Student: The target is a bacterial YdhG-like domain-containing protein: MEVNEFMQKLEHPLKAEVEALRKIIREADPKIAERVKWNAPSYYYKLDMAAFNLRQTKFVQLILIFPKGLIKDTSGLLLGDWKDRREARFANMEEVRAKAPALKKVVREWVKLVEQTC

The starting antibody Fv, numbered sequentially along each chain, is: VH: QVQLVQSGAEVKKPGASVKVSCKASGYTFTSALINWVRQAPGQGLEWMGWISIHSGNTDYAQKVQGRVTMTADTSTSTAYMDLRSLRSDDTAVYYCARSAKYEDGDSRMVWGQGTTVTVSS VL: DIVMTQTPLSLSVTPGQPASISCKSSQSLFDVLGINLLYWYLQKPGQPPQLLIYEASKRASGVPDRFSGSGSGTDFTLKISRVEAEDVGIYYCMQDYDDRITFGQGTKVEIK

Computed backbone of the complex, before any changes:
């Protein structure tokens, strides 16, 4: 299933924010590919990098996966204490715009780390 | 407290329509889906579909596609399920249920009390 | 749609003895967090379904600890360590992986 087709059918109160984040992630690094996985838009390059968790409706939840080690983030973007995953939260379009630079930095560093170790 | 209170029992003849209401309270009505699930006597639970209160979009189970319309009125926080061209095998208890996935780390649905619809000639 | 298959469909249990109910899904119910989107409900006569277990293994508030859920992916089990009279009813597994909810056929649990 194409991600655009998935998004057309998506019911989420923050659908516009999800669409904006799709663009931000894809523009962060051209090596990042997009597919439907875990019933959501998902992002990968050689390994899985991220996926939305769209069951959360109070904010857009993006789960980032760090198979080659956690990435240091001083901005407060990355939340949680899982072994190899973190979440980023976006409550509205203002938060998407405000957190976009930090998200792009994390994506670029993730790609760099995967290239160094794969 | 999330609560769903449904309209009362209905007795209908084949070919008629029924409209069941589901009044919601205790949460932001527009932020969730309302599912409709029915249970024929002595049978299991059967999902009929959902409505997104925010968008008005719906998704229906194939078995009822074409006969069901799900709507909502945000001014009264009430969802509705309208089932048309009733048949005797539509005799069931009809439940509404709110999908709540991340409240307090608990992904439980909240169910209405059920509405008995009897279809008989 | 995801097919949910329960076994057995009926179970007659001596009071105080354990019971076990199997639920199998036609595809994996894992989300991106590794959470299984599998639920167990008990429906007592004349009542709406009552949640027992969510995320395959977590007990809902107020559910006694004699109820436990286990399994992952496509294979799930509900266990009742010691069946009591109040546990009589029909048990359903349910999935909510893709918003198109499906239920198992139900397992009727009776005291003999």
């Amino acid at each position: 299933m194409e991600v655009n087709e998935f998004m057309q059918k998506l019911e989420h109160p923050l659908k516009a924010e999800v669409e904006a984040l799709r663009k931000i992630i894809r523009e962060a690094d051209p090596k990042i590919a997009e597919r439907v996985k875990w019933n959501a838009p998902s992002y990968y390059y050689k390994l899985d990098m991220a996926a939305f968790n769209l069951r959360q409706t109070k904010f857009v939840q993006l789960i980032l996966i760090f198979p080659k080690g956690l990435i240091k983030d001083t901005s407060g973007l990355l939340l949680g204490d899982w072994k190899d995953r973190r979440e980023a939260r976006f409550a509205n379009m203002e938060e998407v715009r405000a957190k976009a630079p930090a998200l792009k930095k994390v994506v670029r560093e993730w790609v760099k780390l995967v290239e160094q170790t794969c | 407290q999330v609560q769903l209170v449904q309209s009362g029992a209905e007795v209908k003849k084949p070919g008629a329509s029924v409209k069941v209401s589901c009044k919601a309270s205790g949460y932001t009505f527009t932020s969730a889906l309302i599912n409709w699930v029915r249970q024929a006597p002595g049978q299991g639970l059967e999902w009929m579909g959902w409505i997104s209160i925010h968008s008005g979009n719906t998704d229906y189970a194939q078995k009822v596609q074409g006969r069901v319309t799900m709507t909502a009125d945000t001014s009264t926080s009430t969802a509705y399920m309208d089932l048309r061209s009733l048949r005797s095998d539509d005799t069931a208890v009809y439940y509404c249920a709110r999908s709540a996935k991340y409240e307090d780390g608990d992904s439980r649905m909240v169910w209405g009390q059920g509405t008995t619809v009897t279809v008989s000639s | 749609d995801i097919v949910m298959t329960q076994t057995p469909l009926s179970l007659s249990v001596t009071p105080g003895q354990p019971a076990s109910i199997s639920c199998k899904s036609s595809q994996s119910l894992f989300d991106v967090l590794g959470i299984n989107l599998l639920y167990w409900y008990l429906q007592k006569p004349g009542q709406p379904p009552q949640l027992l277990i969510y995320e395959a293994s977590k007990r809902a508030s107020g559910v006694p600890d004699r109820f436990s859920g286990s399994g992952s992916g496509t294979d799930f089990t509900l266990k009742i360590s010691r069946v009591e009279a109040e546990d009589v009813g029909i048990y359903y597994c349910m999935q909510d992986y893709d918003d198109r909810i499906t239920f198992g056929q139900g397992t009727k649990v009776e005291i003999k």

Tutor: All structures and binding changes here are computed predictions, not laboratory measurements.

Student: Heavy-chain W50 rests against target E11. Which way does W50N shift affinity?

Tutor: Sharply downward, by prediction. No reliable binding pose emerges, perhaps because asparagine cannot replace the broad ring supporting E11. W50 stays.

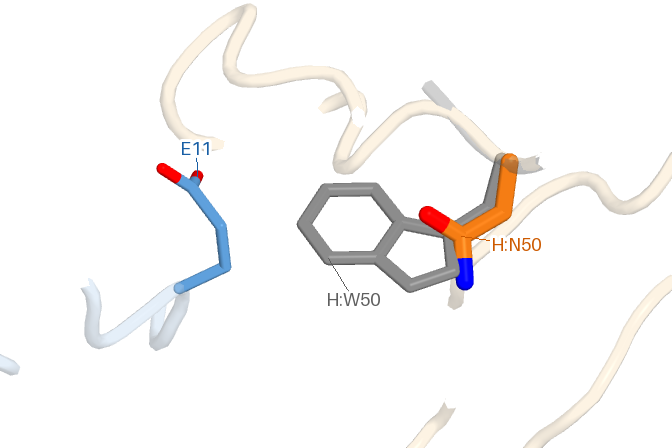
Heavy-chain W50N is overlaid on the earlier pose, with the old side chain gray, the new one orange and target E11 blue. Throughout, dashed lines are the polar contacts of just the one model drawn; a bond that most other predictions lack is treated as absent in the text.

Student: Heavy-chain Y102 touches target R55 and Q56, and light-chain D31 forms a salt bridge with that arginine. Should I expect Y102F plus D31K to leave binding intact?

Tutor: Expect a change for the worse, so neither is kept. The pose is uncertain. Lysine may repel target R55, but this mutant cannot separate that from losing the tyrosine's hydroxyl.

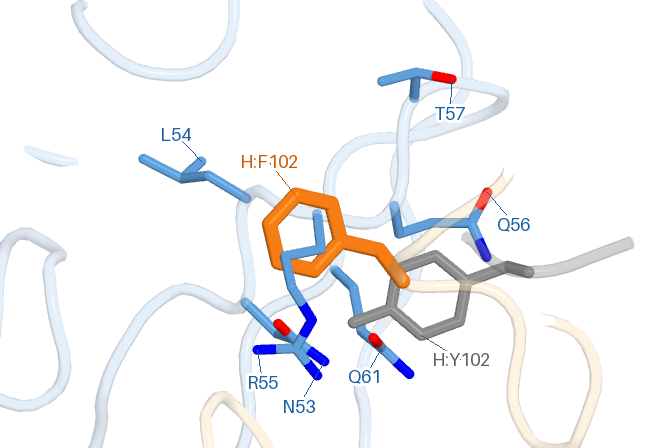
Heavy-chain Y102F is overlaid on the earlier pose near target R55, Q56 and T57.

Student: Heavy-chain S55 hydrogen-bonds to target E11. My colleague thinks S55Y binds more poorly. Is that true?

Tutor: Yes, predicted binding is far weaker, with no dependable pose. Tyrosine is probably too long to put its hydroxyl where serine does.

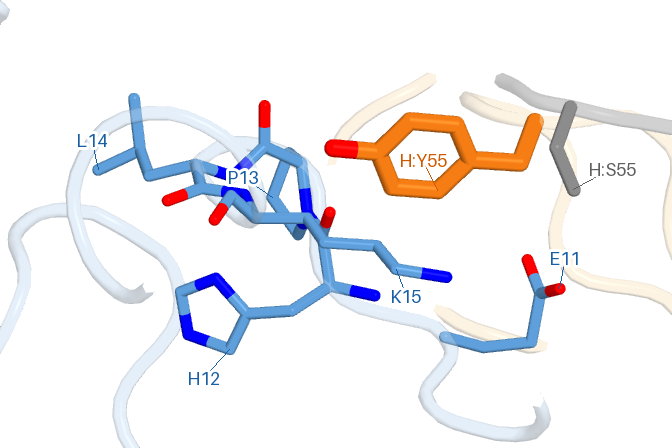
Heavy-chain S55Y is overlaid on the earlier pose beside target E11, H12 and P13.

Student: Heavy-chain K101 lies against target R55. Predict how K101G shifts affinity.

Tutor: Affinity likely drops steeply, and the antibody cannot be placed with confidence. Glycine removes the side chain and may also loosen the CDR-H3 loop.

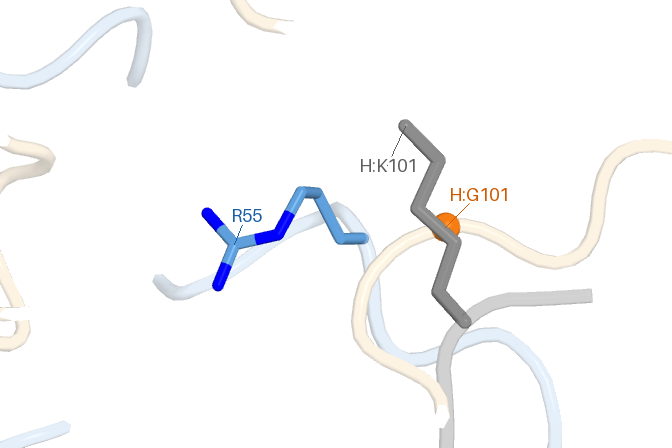
Heavy-chain K101G is overlaid on the earlier pose beside target R55.

Student: Light-chain Y97 sits against target W38 and N39, and its backbone hydrogen-bonds to N39. Should I expect Y97N to change binding?

Tutor: Yes, expect it to get much worse. No trustworthy pose results. Asparagine has the same backbone, so the missing aromatic ring is the likelier cause.

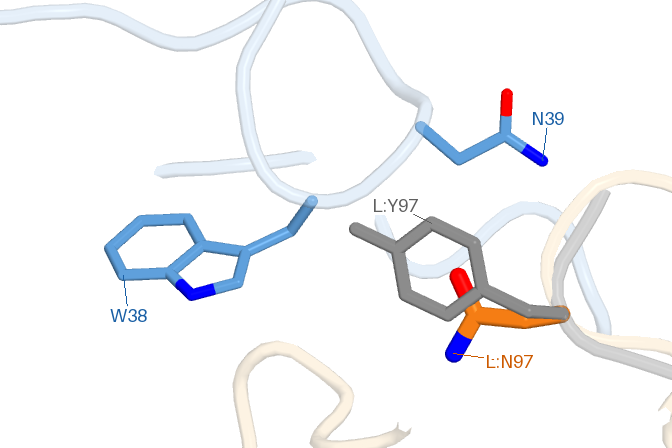
Light-chain Y97N is shown with target W38 and N39.

Student: Light-chain F30 only grazes target W38. Is my colleague right that F30E binds more poorly than the starting design?

Tutor: No, it is predicted to bind more strongly, and becomes the best design so far. The glutamate also just grazes W38, while heavy-chain Y102 loses contact with target Q56. These contacts do not explain the gain.

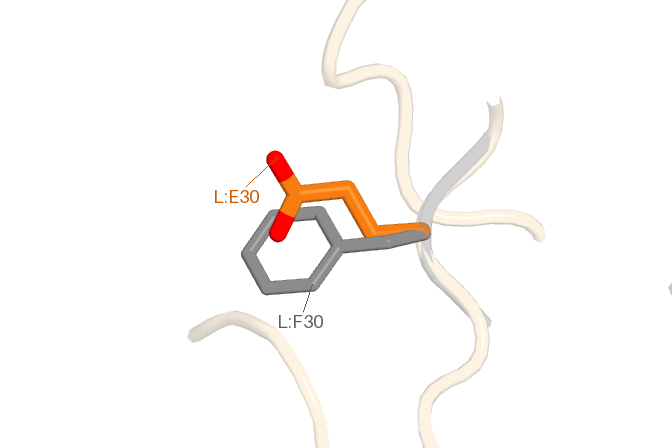
Light-chain F30E is shown, with no target residue close enough to draw.

Student: In this design, heavy-chain Y102 leans on target T57. In which direction does Y102D move affinity?

Tutor: Neither; affinity is likely about unchanged. Aspartate makes no consistent target contact, which suggests that this ring contributes little. The mutation is not carried forward.

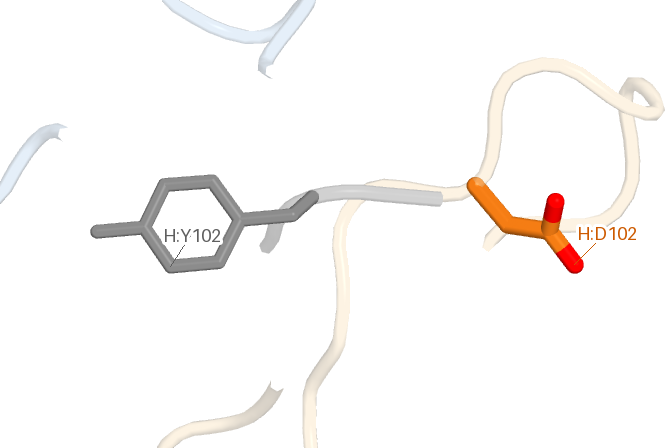
Heavy-chain Y102D is shown with the earlier binder overlaid on the new pose and no target residue close enough to draw.

Student: Heavy-chain H54 brushes target E11. Should I expect H54R to leave binding intact, or change it?

Tutor: Expect a change for the better, and H54R joins light-chain F30E in the best design so far. Arginine lies against target P13, and heavy-chain Y102 regains target Q56. The longer side chain probably reaches surface that histidine cannot.

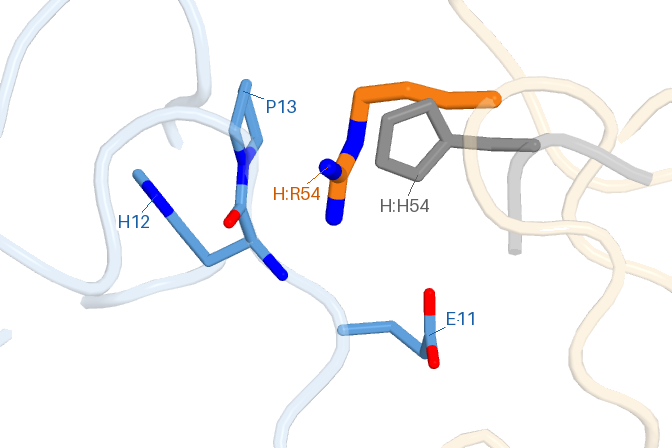
Heavy-chain H54R is shown with target E11, H12 and P13.

Student: Heavy-chain R54 now touches target P13. Light-chain V32 nestles against target W38, A51 and I63, with a backbone hydrogen bond to target R85. Does R54A plus V32L weaken binding, as my colleague suspects?

Tutor: Yes, greatly, in the prediction, and neither is kept. There is no convincing pose. Alanine may lose the proline contact and leucine may crowd the valine's niche, but their effects cannot be separated.

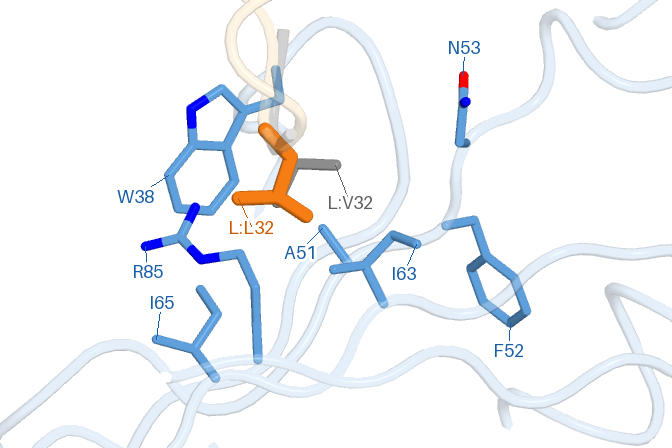
Light-chain V32L is shown among target W38, A51, I63 and R85.

Student: Light-chain L37 rests on target R55. Which way does L37R shift affinity?

Tutor: Downward; affinity likely drops, so leucine stays. The new arginine still touches R55, bringing two positive charges together, and heavy-chain Y102 loses target R55 and Q56. Repulsion is a plausible cause.

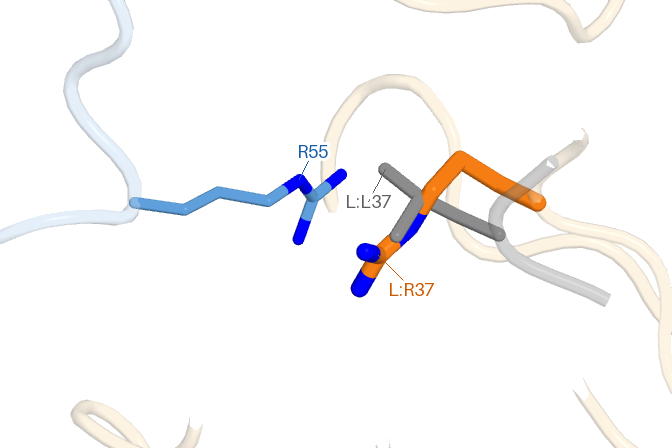
Light-chain L37R is shown beside target R55.

Student: Light-chain Y97 still contacts target W38 and N39. Would Y97K leave binding intact?

Tutor: No, predicted binding becomes far worse, without a reliable pose. Lysine, like asparagine, lacks the flat ring that this patch seems to favor.

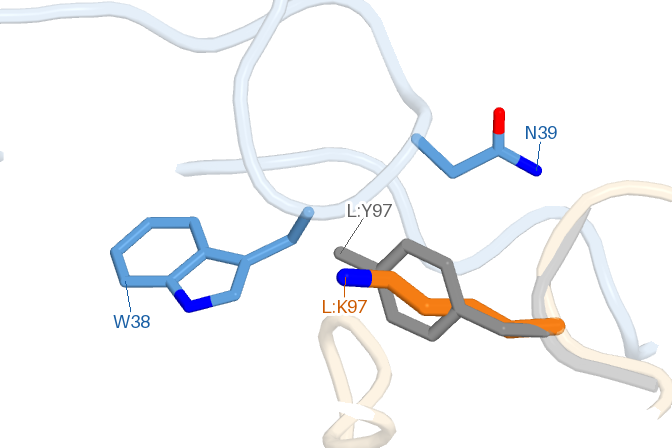
Light-chain Y97K is overlaid on the earlier pose beside target W38 and N39.

Student: Heavy-chain N57 touches and hydrogen-bonds to target E11. My colleague expects N57L to bind more poorly than the best design so far. Your opinion?

Tutor: The prediction agrees, so asparagine stays. Leucine contacts target K9 instead, heavy-chain W50 loses target E11, and heavy-chain Y102 loses target Q56. Leucine's side chain cannot donate a hydrogen bond, which probably unsettles the cluster around the glutamate.

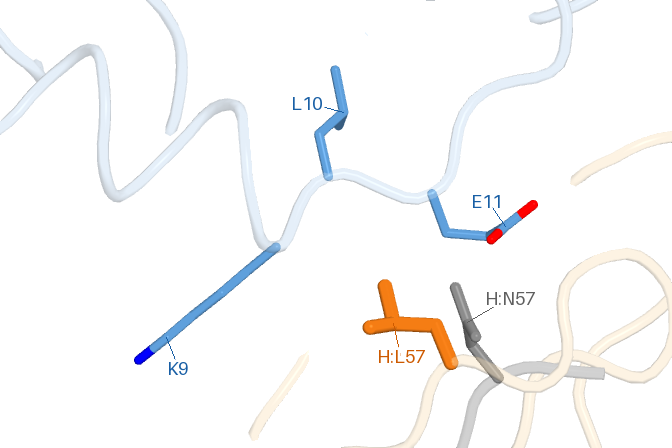
Heavy-chain N57L is shown with target K9, L10 and E11.

Student: Heavy-chain A32 has no consistent contact with the target. Predict the direction for A32R.

Tutor: Neither direction; affinity likely stays about the same. Arginine finds no lasting partner either, so this position probably lies outside the interface. Alanine is retained.

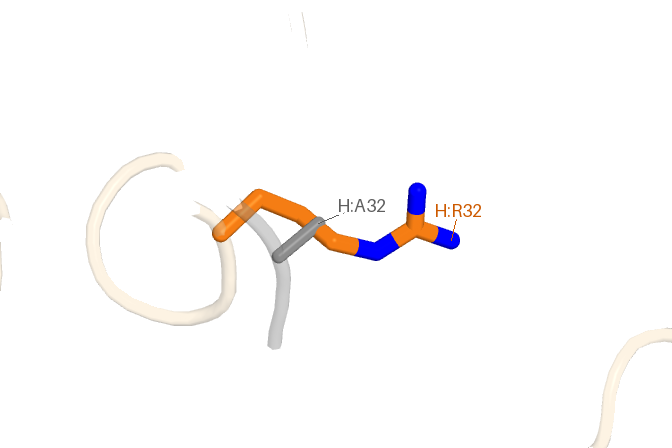
Heavy-chain A32R is shown, with no target residue near enough to draw.

Student: Heavy-chain S31 makes no stable target contact, and light-chain D98 skims target N39. Should I expect S31R plus D98T to change binding?

Tutor: Yes, for the better, by prediction, and both enter the best design so far. The arginine lightly touches target T57 and K58, and the threonine still skims N39. Target R55 trades its salt bridge with light-chain D31 for one with light-chain D96, and gains hydrogen bonds to that residue's backbone and to light-chain Y39. Heavy-chain Y102 loses target Q56. The fuller grip on R55 may explain the gain, though this mutant alone credits neither mutation.

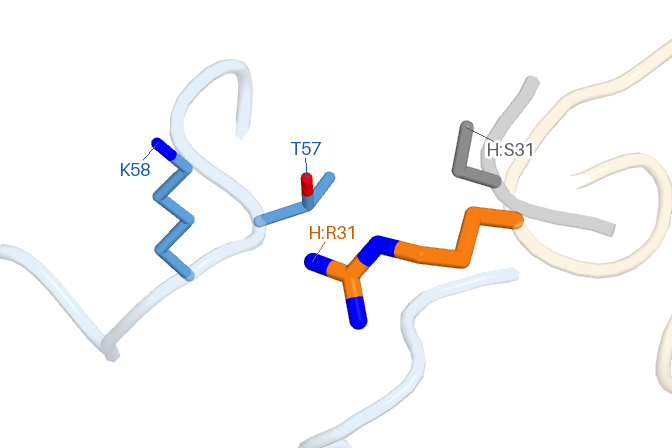
Heavy-chain S31R is shown with target T57 and K58.

Student: Light-chain T98D reverts the residue skimming target N39 while keeping heavy-chain R31. Is my colleague right that it binds more poorly?

Tutor: Yes, modelled binding is weaker, so threonine stays. Aspartate still skims N39, but target R55 returns to light-chain D31 and loses its bonds to light-chain Y39 and D96. This isolates a contribution from threonine, probably an indirect one through how R55 is held.

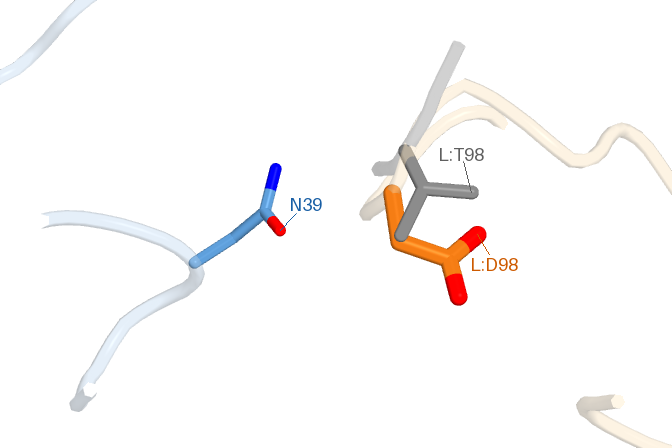
Light-chain T98D is shown beside target N39.

Student: Heavy-chain S52 touches and hydrogen-bonds to target E11. Light-chain Y97 lies against target W38 and N39, hydrogen-bonding with the latter. Which way does S52Y plus Y97S shift affinity?

Tutor: Far downward, by prediction, and neither is kept. The new tyrosine touches E11 without the hydrogen bond, the new serine hardly reaches N39, and light-chain Y39 loses its bond to target R55. Either mutation could be responsible, though the other replacements of light-chain Y97 fit a need for its ring.

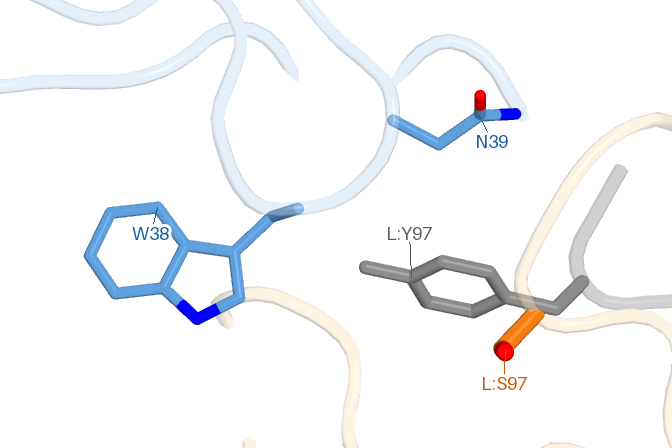
Light-chain Y97S is shown with target W38 and N39.

Student: Which design is best overall?

Tutor: The one carrying heavy-chain S31R and H54R with light-chain F30E and D98T. It has a confidently modelled interface and is predicted to bind far better than the start: VH: QVQLVQSGAEVKKPGASVKVSCKASGYTFTRALINWVRQAPGQGLEWMGWISIRSGNTDYAQKVQGRVTMTADTSTSTAYMDLRSLRSDDTAVYYCARSAKYEDGDSRMVWGQGTTVTVSS VL: DIVMTQTPLSLSVTPGQPASISCKSSQSLEDVLGINLLYWYLQKPGQPPQLLIYEASKRASGVPDRFSGSGSGTDFTLKISRVEAEDVGIYYCMQDYTDRITFGQGTKVEIK

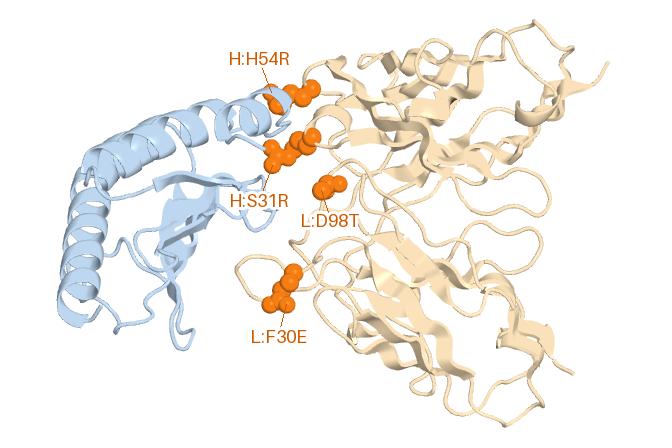
The final complex shows the target in pale blue and the binder in pale orange, with side chains that differ from the start as orange spheres.

Student: What does this target want from a binder?

Tutor: The predictions favor holding three areas. At target E11, they favor the broad ring of heavy-chain W50 and compact hydrogen-bond donors at heavy-chain S52, S55 and N57. In the final model, heavy-chain R54 adds a salt bridge to E11, bonds to the backbone of target H12 and rests on target P13.

Around target W38, they favor aromatic light-chain Y97, which also engages target N39. Nonpolar light-chain V32 and L33 cover target I63, though neither is varied alone.

At target R55, they favor uncharged light-chain L37 for packing and light-chain Y39 and D96 as polar partners, helped by threonine at light-chain 98. Glutamate at light-chain 30 is also preferred, for unclear reasons.

They disfavor adding positive charge beside target R55, putting bulky or nonpolar residues in place of the donors to target E11, introducing glycine at heavy-chain 101, and losing the ring of heavy-chain W50 or light-chain Y97.